# Side-chain replacements in a minibinder against an RNA-binding S4 domain-containing protein

The target was an RNA-binding S4 domain-containing protein from Bacillota.

Target sequence: MKKVKIHTPFIKLNQLLKWTNAAESGAAANHMIAEGRVKVNGQPELRKGRKIYPGDTVEVDQAESFLVE

Starting binder sequence: SNPNVATAAELAEEIRMLIAVLRKARALKRADPRSAEFLDTLRYARIHYPDVMEDPKVEEADQGELREAIRLFREVQ

Modelled complex:
Amino acid sequence: MKKVKIHTPFIKLNQLLKWTNAAESGAAANHMIAEGRVKVNGQPELRKGRKIYPGDTVEVDQAESFLVE
Amino acid sequence: SNPNVATAAELAEEIRMLIAVLRKARALKRADPRSAEFLDTLRYARIHYPDVMEDPKVEEADQGELREAIRLFREVQ
């Protein structure tokens, strides 16, 4: 699990995927989310604009996990 | 509200958050433009800036705040 620091009170899910380099672009991030490849706190998330707060965990493709700080 | 659909209020919040990040980047640049913290904060701003400026509701945003975000963004490059 990788720890990821954000500089705002929250970050949108698609922005987080770009910030962490899990996605190469906004379009790639949106596609990954829409395809059901992303979980937030263990739950599949399909909404690209989901607000992610410090303490949330994001998992991509059951491979990379991020703890947001 | 539906996270896949940004409202005008949500965009306004994003603009204010972006301004806060940009002011932090400006302060860090003034202290040391080669610092890892400055470069990291600038990269963070660069992810958020296009999302704000390309939002279809940008016409509804406070234009003074929007102009400030633009000015600050230019300043920290």

Every structure and every effect on binding described here was predicted by computation, and none was measured.

## Glu14→Gln + His48→Asn

In the starting design, which served as the first baseline, binder Glu14 formed a salt bridge with target Lys12, while binder His48 lay against target Ile11 and Gln15 and hydrogen-bonded to the latter. The predicted outcome of replacing both was a less stable complex, so the baseline stood. Gln14 only grazed the target, and Asn48 kept the hydrogen bond without the packing. Either loss could have been responsible.

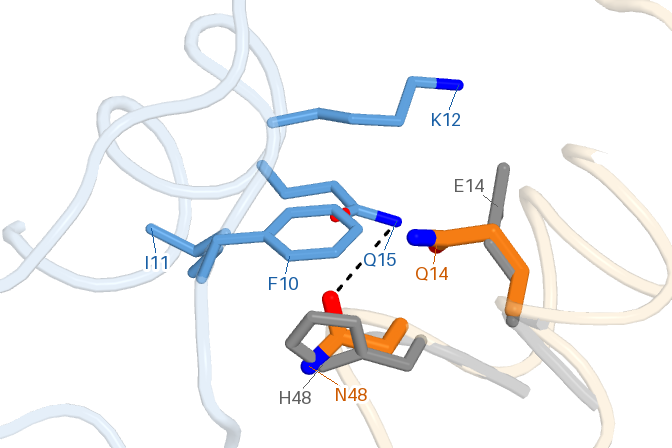
Glu14→Gln + His48→Asn beside target Phe10, Ile11, Lys12 and Gln15, with old side chains in gray, new ones in orange and target residues in blue. Only one of the repeated predictions is pictured each time, with dashes for its possible hydrogen bonds; only those that persist from model to model count as bonds in the text.

## Tyr44→Phe

Tyr44, on the binder's second helix, nestled among target Ile6, His7, Thr8, Ile11 and Trp19, hydrogen-bonding to Thr8 and the His7 backbone. With phenylalanine in its place, binding was expected to decrease, and the variant was set aside. The ring kept its neighbors but lost the hydrogen bonds, and binder Lys24 came near the like-charged target Lys5. Both changes may have been costly in this background.

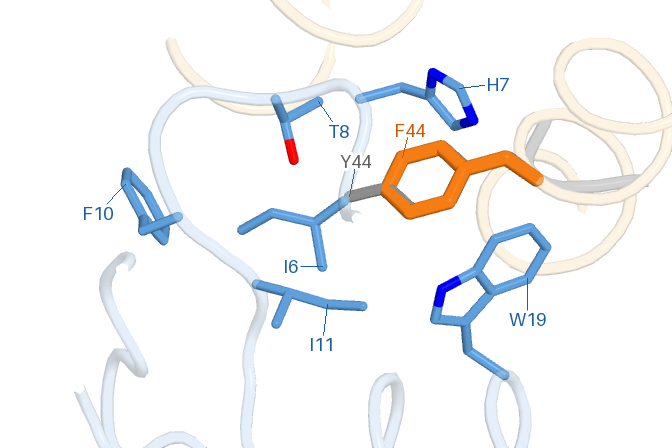
Tyr44→Phe among target Ile6, His7, Thr8, Ile11 and Trp19.

## Met17→Gly

Met17, on the binder's first helix, covered target loop residues Thr8, Pro9 and Phe10. Calculations indicated that glycine strongly disfavored complex formation, and methionine stayed. Gly17 scarcely reached Thr8, and a new salt bridge from binder Glu10 to target Lys51 did not compensate. Glycine probably left a nonpolar patch uncovered and may also have loosened the helix.

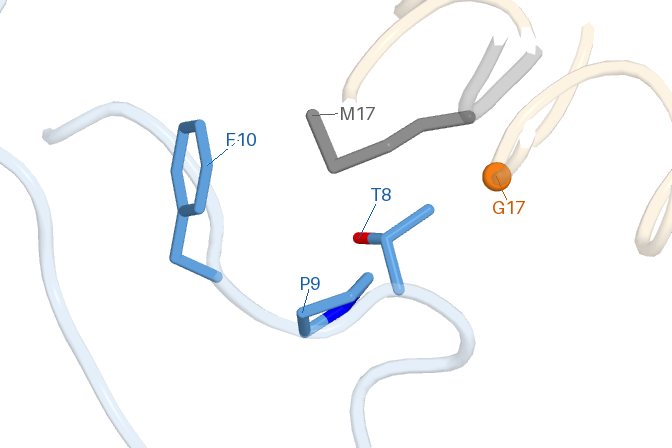
Met17→Gly opposite target Thr8, Pro9 and Phe10.

## His48→Ile

This step replaced only binder His48, the second-helix residue touching target Ile11 and hydrogen-bonding to Gln15. In essence, isoleucine boosted predicted binding, and the variant became the baseline. Ile48 rested against both target residues without a hydrogen bond. Together with the earlier asparagine variant, this suggested that nonpolar packing was worth more here than the polar link.

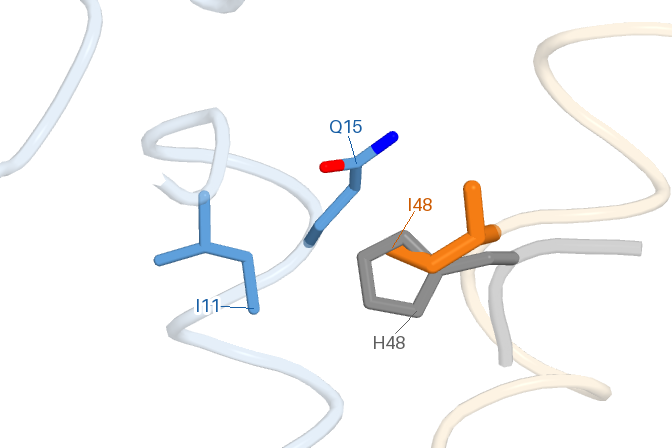
His48→Ile next to target Ile11 and Gln15.

## Tyr44→Ser

On the Ile48 baseline, binder Tyr44 still spanned the target's Ile6 to Thr8 stretch, Ile11 and Trp19. The computed result of serine was a destabilized complex, and it was not adopted. Ser44 made only glancing contacts, and binder Asp40 lost its hydrogen bond to target His7, although binder Arg43 gained others. Serine was probably too small to fill the space left by the ring.

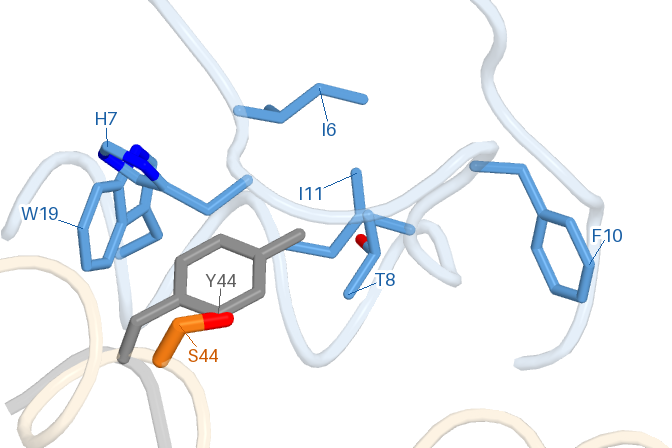
Tyr44→Ser with target Ile6, His7, Thr8, Ile11 and Trp19.

## Met17→Tyr + Ile47→Gln

Binder Met17 lay over target Thr8, Pro9 and Phe10, and binder Ile47, on the second helix, leaned on the target's helical Gln15, Lys18 and Trp19. With both replaced, binding was expected to fall far below the baseline, which was retained. No reliable arrangement of the complex emerged, so contacts could not explain the result or assign it to either replacement.

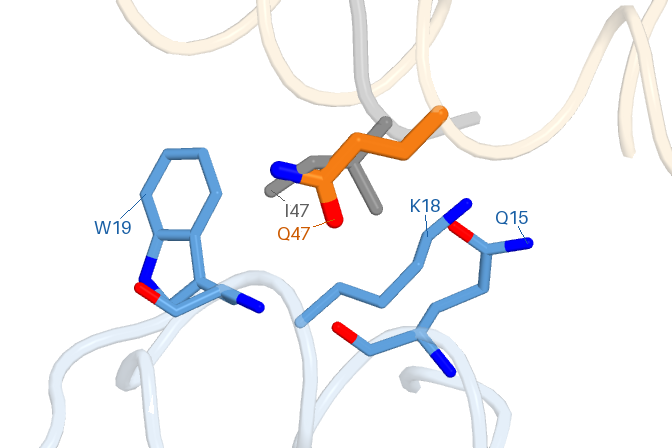
Ile47→Gln near target Gln15, Lys18 and Trp19.

## Met17→Pro + Tyr44→His

Binder Met17 and Tyr44 both met the target loop around Thr8, with the tyrosine also reaching Ile11 and Trp19. By calculation, this pair of replacements heavily disfavored the complex, and it was discarded. Pro17 no longer touched target Phe10, while His44 lost target Ile11 and the hydrogen bond to Thr8. Proline may also have distorted the first helix, but these effects could not be separated.

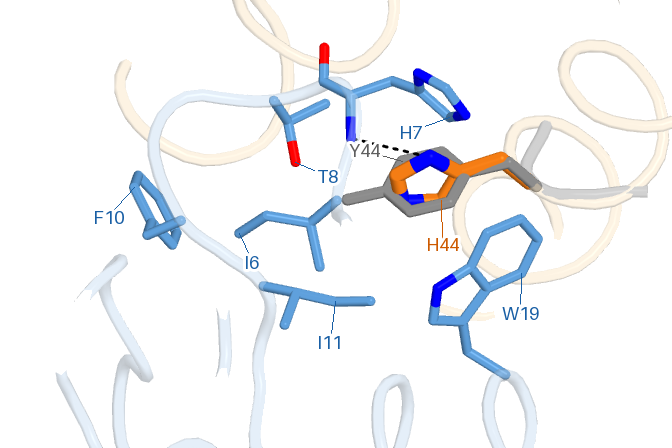
Tyr44→His amid target Ile6, His7, Thr8, Ile11 and Trp19.

## Ile47→Arg

Binder Ile47, in contact with target Gln15, Lys18 and Trp19, was next replaced alone. Arginine sharply reduced predicted binding, and isoleucine remained. Arg47 touched only Trp19, and binder Arg43 lost its hydrogen bond to that residue's backbone. A new salt bridge between binder Glu37 and target Lys5 did not make up the difference. A long, positive side chain probably fitted poorly beside target Lys18.

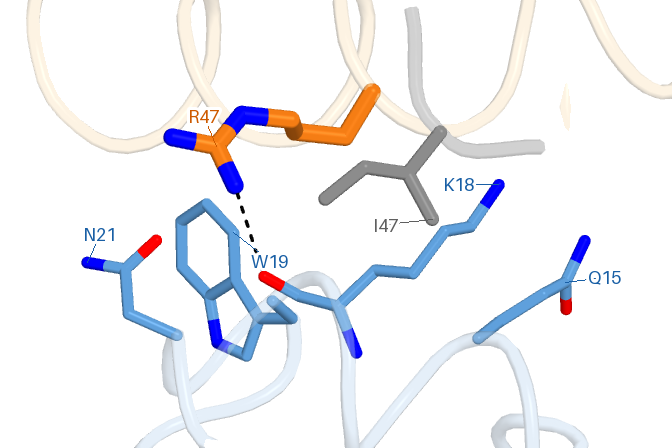
Ile47→Arg beside target Gln15, Lys18, Trp19 and Asn21.

## Glu13→Arg + Arg43→Asn

On the binder's first helix, Glu13 touched target Phe10 and formed a salt bridge with Lys51; on its second, Arg43 lay along target Trp19 and hydrogen-bonded to its backbone. The modelled outcome was essentially unchanged stability, and the baseline was kept. Arg13 still met Phe10 but placed a positive charge near Lys51, while Asn43 hardly reached Trp19. The original polar links therefore seemed dispensable, perhaps because water competes well for such groups.

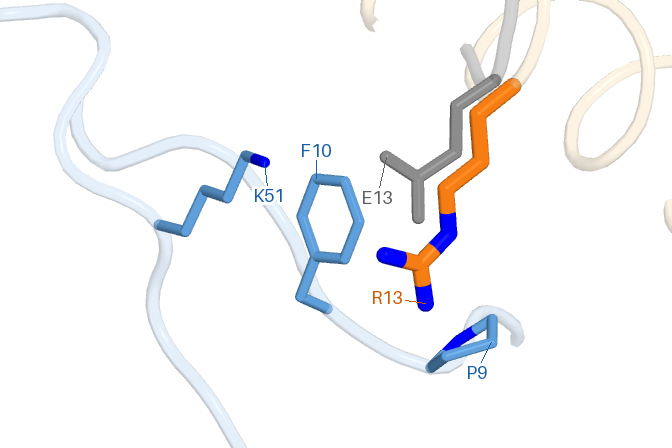
Glu13→Arg facing target Pro9, Phe10 and Lys51.

## Ile47→Thr

Threonine was then tried for binder Ile47, the neighbor of target Gln15, Lys18 and Trp19. Binding was expected to stay level with the baseline, which did not change. Thr47 preserved those contacts, and its backbone hydrogen-bonded to Lys18, while binder Asp51 gained a hydrogen bond to target Asn14. Threonine branches like isoleucine, so compact shape may have mattered more than strict hydrophobicity.

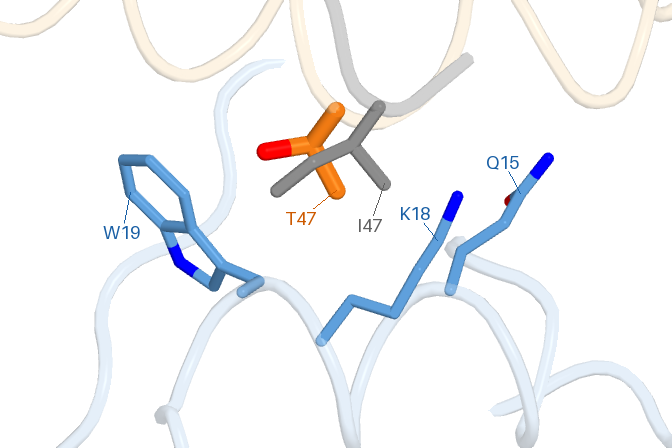
Ile47→Thr against target Gln15, Lys18 and Trp19.

## Pro3→Trp + Tyr44→Phe

Pro3, in the binder's N-terminal loop, touched target Arg47, and binder Tyr44 held its hydrogen bonds to target His7 and Thr8. Calculations indicated that the pair was about neutral toward complex formation, and neither replacement was carried forward. Trp3 spread across target Arg47, Gly49, Arg50 and Lys51, with a backbone hydrogen bond to Gly49, while Phe44 kept only the ring's packing. Either a gain offset a loss, or neither change mattered much.

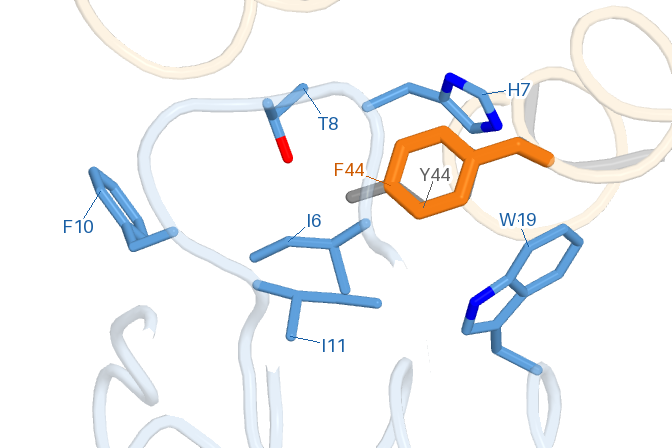
Tyr44→Phe surrounded by target Ile6, His7, Thr8, Ile11 and Trp19.

## Asn4→Lys

Binder Asn4, in the same loop, hydrogen-bonded to the backbone of target Lys48. Lysine left predicted binding much as it was and was not retained. Lys4 found no lasting partner on the target, which suggested that this loop hydrogen bond contributed little.

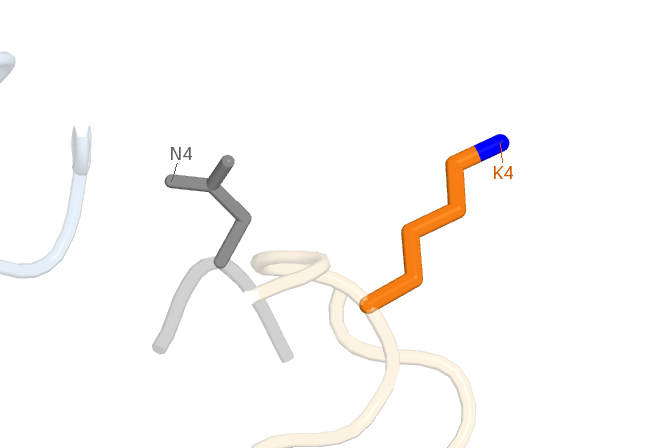
Asn4→Lys, with the old binder laid onto the new pose and no target residue close enough to be drawn.

## Tyr44→Arg

Arginine next replaced binder Tyr44, whose ring sat between the target's His7 loop and Trp19. The predicted outcome was destabilization, so tyrosine stayed. Arg44 hydrogen-bonded to target Thr8 and the backbones of Ile6 and Phe10 but no longer lay against Ile6 or His7. Binder Met17, Asp40 and Ile48 also lost contacts. The new polar links apparently could not substitute for the ring's fit.

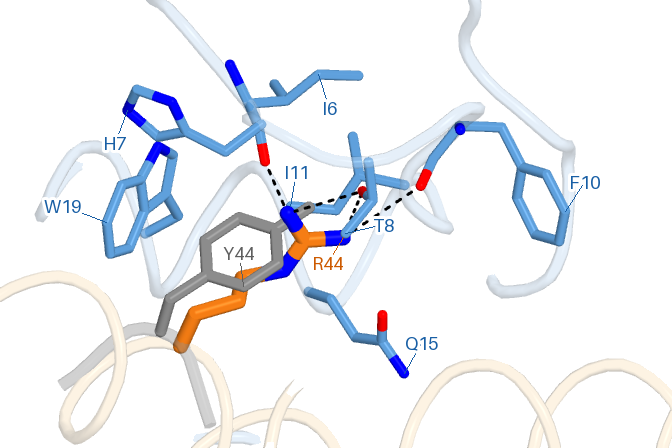
Tyr44→Arg among target Ile6, His7, Thr8, Phe10, Ile11 and Trp19.

## Glu10→Ser + Tyr44→Leu

Glu10, on the binder's first helix, only brushed target Lys51, whereas binder Tyr44 engaged target Ile6, His7, Thr8, Ile11 and Trp19. With both replaced, binding was expected to roughly match the baseline, which stood. Ser10 had no stable contact and Leu44 touched only Trp19, but the binder shifted. Its Thr7 formed a backbone hydrogen bond with target Lys51, and its Ala9 met target Phe10 and Lys12. These gains may have balanced the lost contacts.

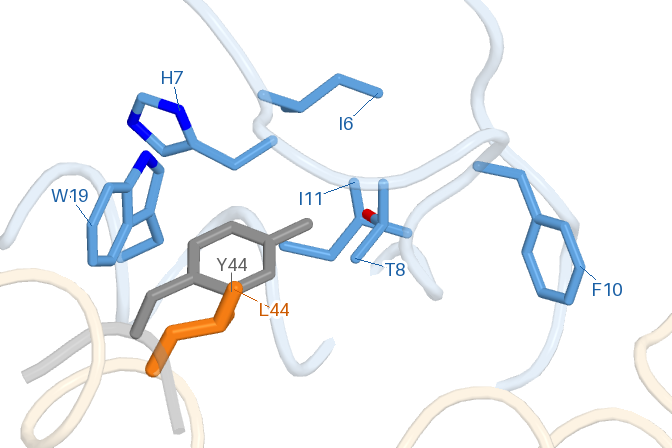
Tyr44→Leu with target Ile6, His7, Thr8, Ile11 and Trp19.

## Tyr44→Phe on the Ile48 baseline

This step removed only the hydroxyl of binder Tyr44, the residue hydrogen-bonded to target His7 and Thr8. Calculations showed the replacement to be roughly neutral, and the baseline kept tyrosine. Phe44 retained the ring contacts, and binder Lys24 hydrogen-bonded to target His7. Since the same replacement had fared worse in the starting design, the hydroxyl's value appeared to depend on its surroundings.

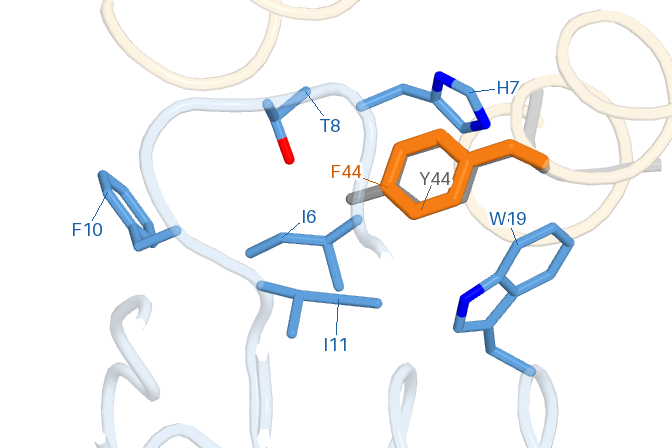
Tyr44→Phe alongside target Ile6, His7, Thr8, Ile11 and Trp19.

## Glu14→Gln + Pro50→Asp

Binder Glu14, on the first helix, paired with target Lys12, while binder Pro50, on the second, had no persistent target contact. Together the replacements boosted predicted binding and joined Ile48 in a new baseline. Gln14 lay along Lys12 and hydrogen-bonded to target Gln15, and Asp50 just reached target Lys18. Binder Asp51 gained a hydrogen bond to target Asn14, while Ile48 lost contact with Gln15.

Glutamine may have supplied a polar partner that Gln15 lost with the binder's His48. Aspartate may have regularized the helix or complemented the charge of Lys18. Neither replacement was tested alone, so neither could be credited.

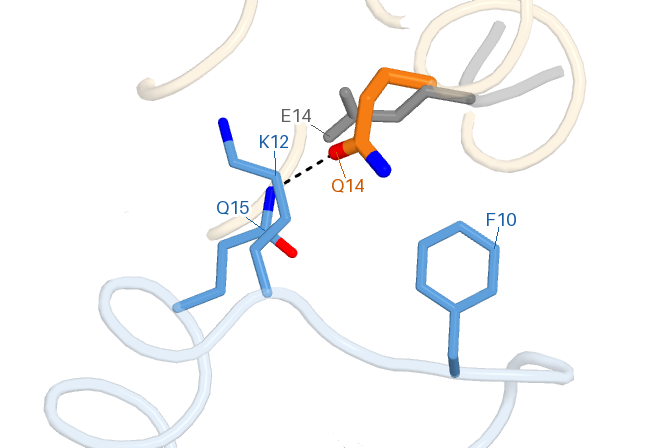
Glu14→Gln near target Phe10, Lys12 and Gln15.

## Gln14→Thr + Tyr44→Phe

Binder Gln14 now linked target Lys12 and Gln15, and binder Tyr44 had added a hydrogen bond to the target's Thr8 backbone. The computed outcome of replacing both was a greatly destabilized complex, and the variant was dropped. Thr14 made only faint contact with Lys12 and Gln15, and Phe44 kept its packing without hydrogen bonds. Threonine was probably too short, though the missing hydroxyl may also have counted.

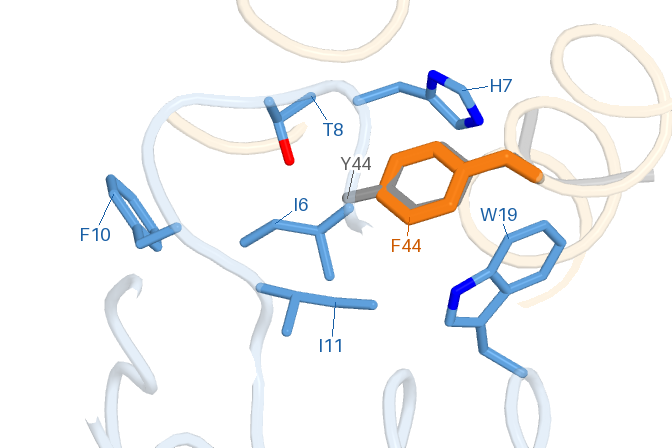
Tyr44→Phe set against target Ile6, His7, Thr8, Ile11 and Trp19.

## Gln14→Ile + Asp51→Glu

Binder Gln14 hydrogen-bonded to target Gln15, while Asp51, on the binder's second helix, formed a salt bridge with target Lys12 and hydrogen bonds with Asn14 and Gln15. For the double variant, binding was expected to decrease, leaving the baseline in place. Ile14 still touched Lys12, and Glu51 kept the salt bridge and contact with Gln15, but both positions lost their hydrogen bonds. Charge and packing alone thus seemed insufficient at this polar patch.

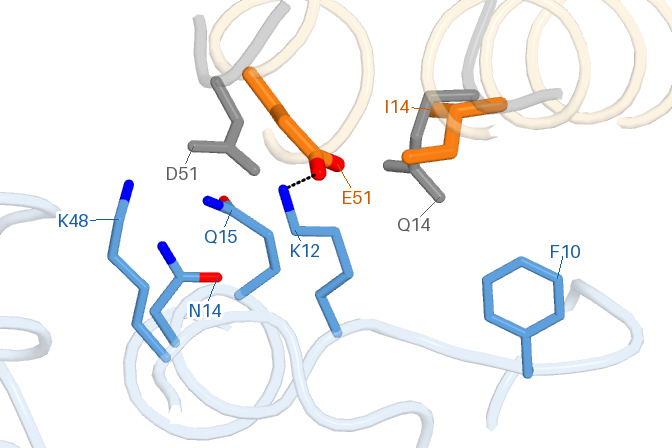
Gln14→Ile + Asp51→Glu beside target Lys12, Asn14 and Gln15.

## The design with Glu14→Gln + His48→Ile + Pro50→Asp

The best design carried these three replacements. It was predicted to bind far better than the starting design, and its interface was modelled with confidence.

Final binder sequence: SNPNVATAAELAEQIRMLIAVLRKARALKRADPRSAEFLDTLRYARIIYDDVMEDPKVEEADQGELREAIRLFREVQ

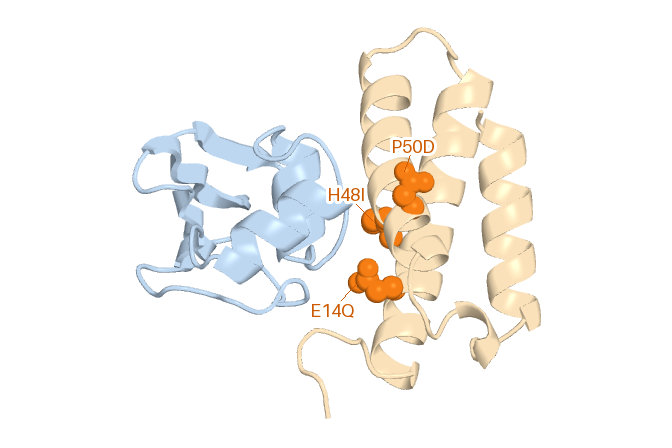
The whole final complex, with the target in pale blue, the binder in pale orange and the side chains that differ from the start as orange spheres.

The predictions favored a binder that covered the target's Ile6 to Ile11 loop and the neighboring helix bearing Trp19. At binder position 44 they favored tyrosine, which combined broad packing with hydrogen bonds. Phenylalanine was tolerated only in some backgrounds, leucine only in a double variant with a shifted pose, and serine and arginine were disfavored. Position 17 was best served by methionine over target Thr8 and Phe10. Glycine there was very costly, as were the pairs containing proline or tyrosine. Position 47 suited a compact, branched isoleucine or threonine, but not arginine. Position 48 did better with isoleucine than histidine, although it was not among the final design's main contacts.

Around target Lys12, Asn14 and Gln15, the predictions favored hydrogen-bonding side chains of suitable reach: binder Gln14, in the company of Ile48 and Asp50, and binder Asp51. Variants that then gave up those bonds fared worse. Binder positions 3, 4, 10, 13 and 43 appeared more permissive, although most were tested only in pairs, and extra peripheral salt bridges did not rescue predicted binding once central packing was lost.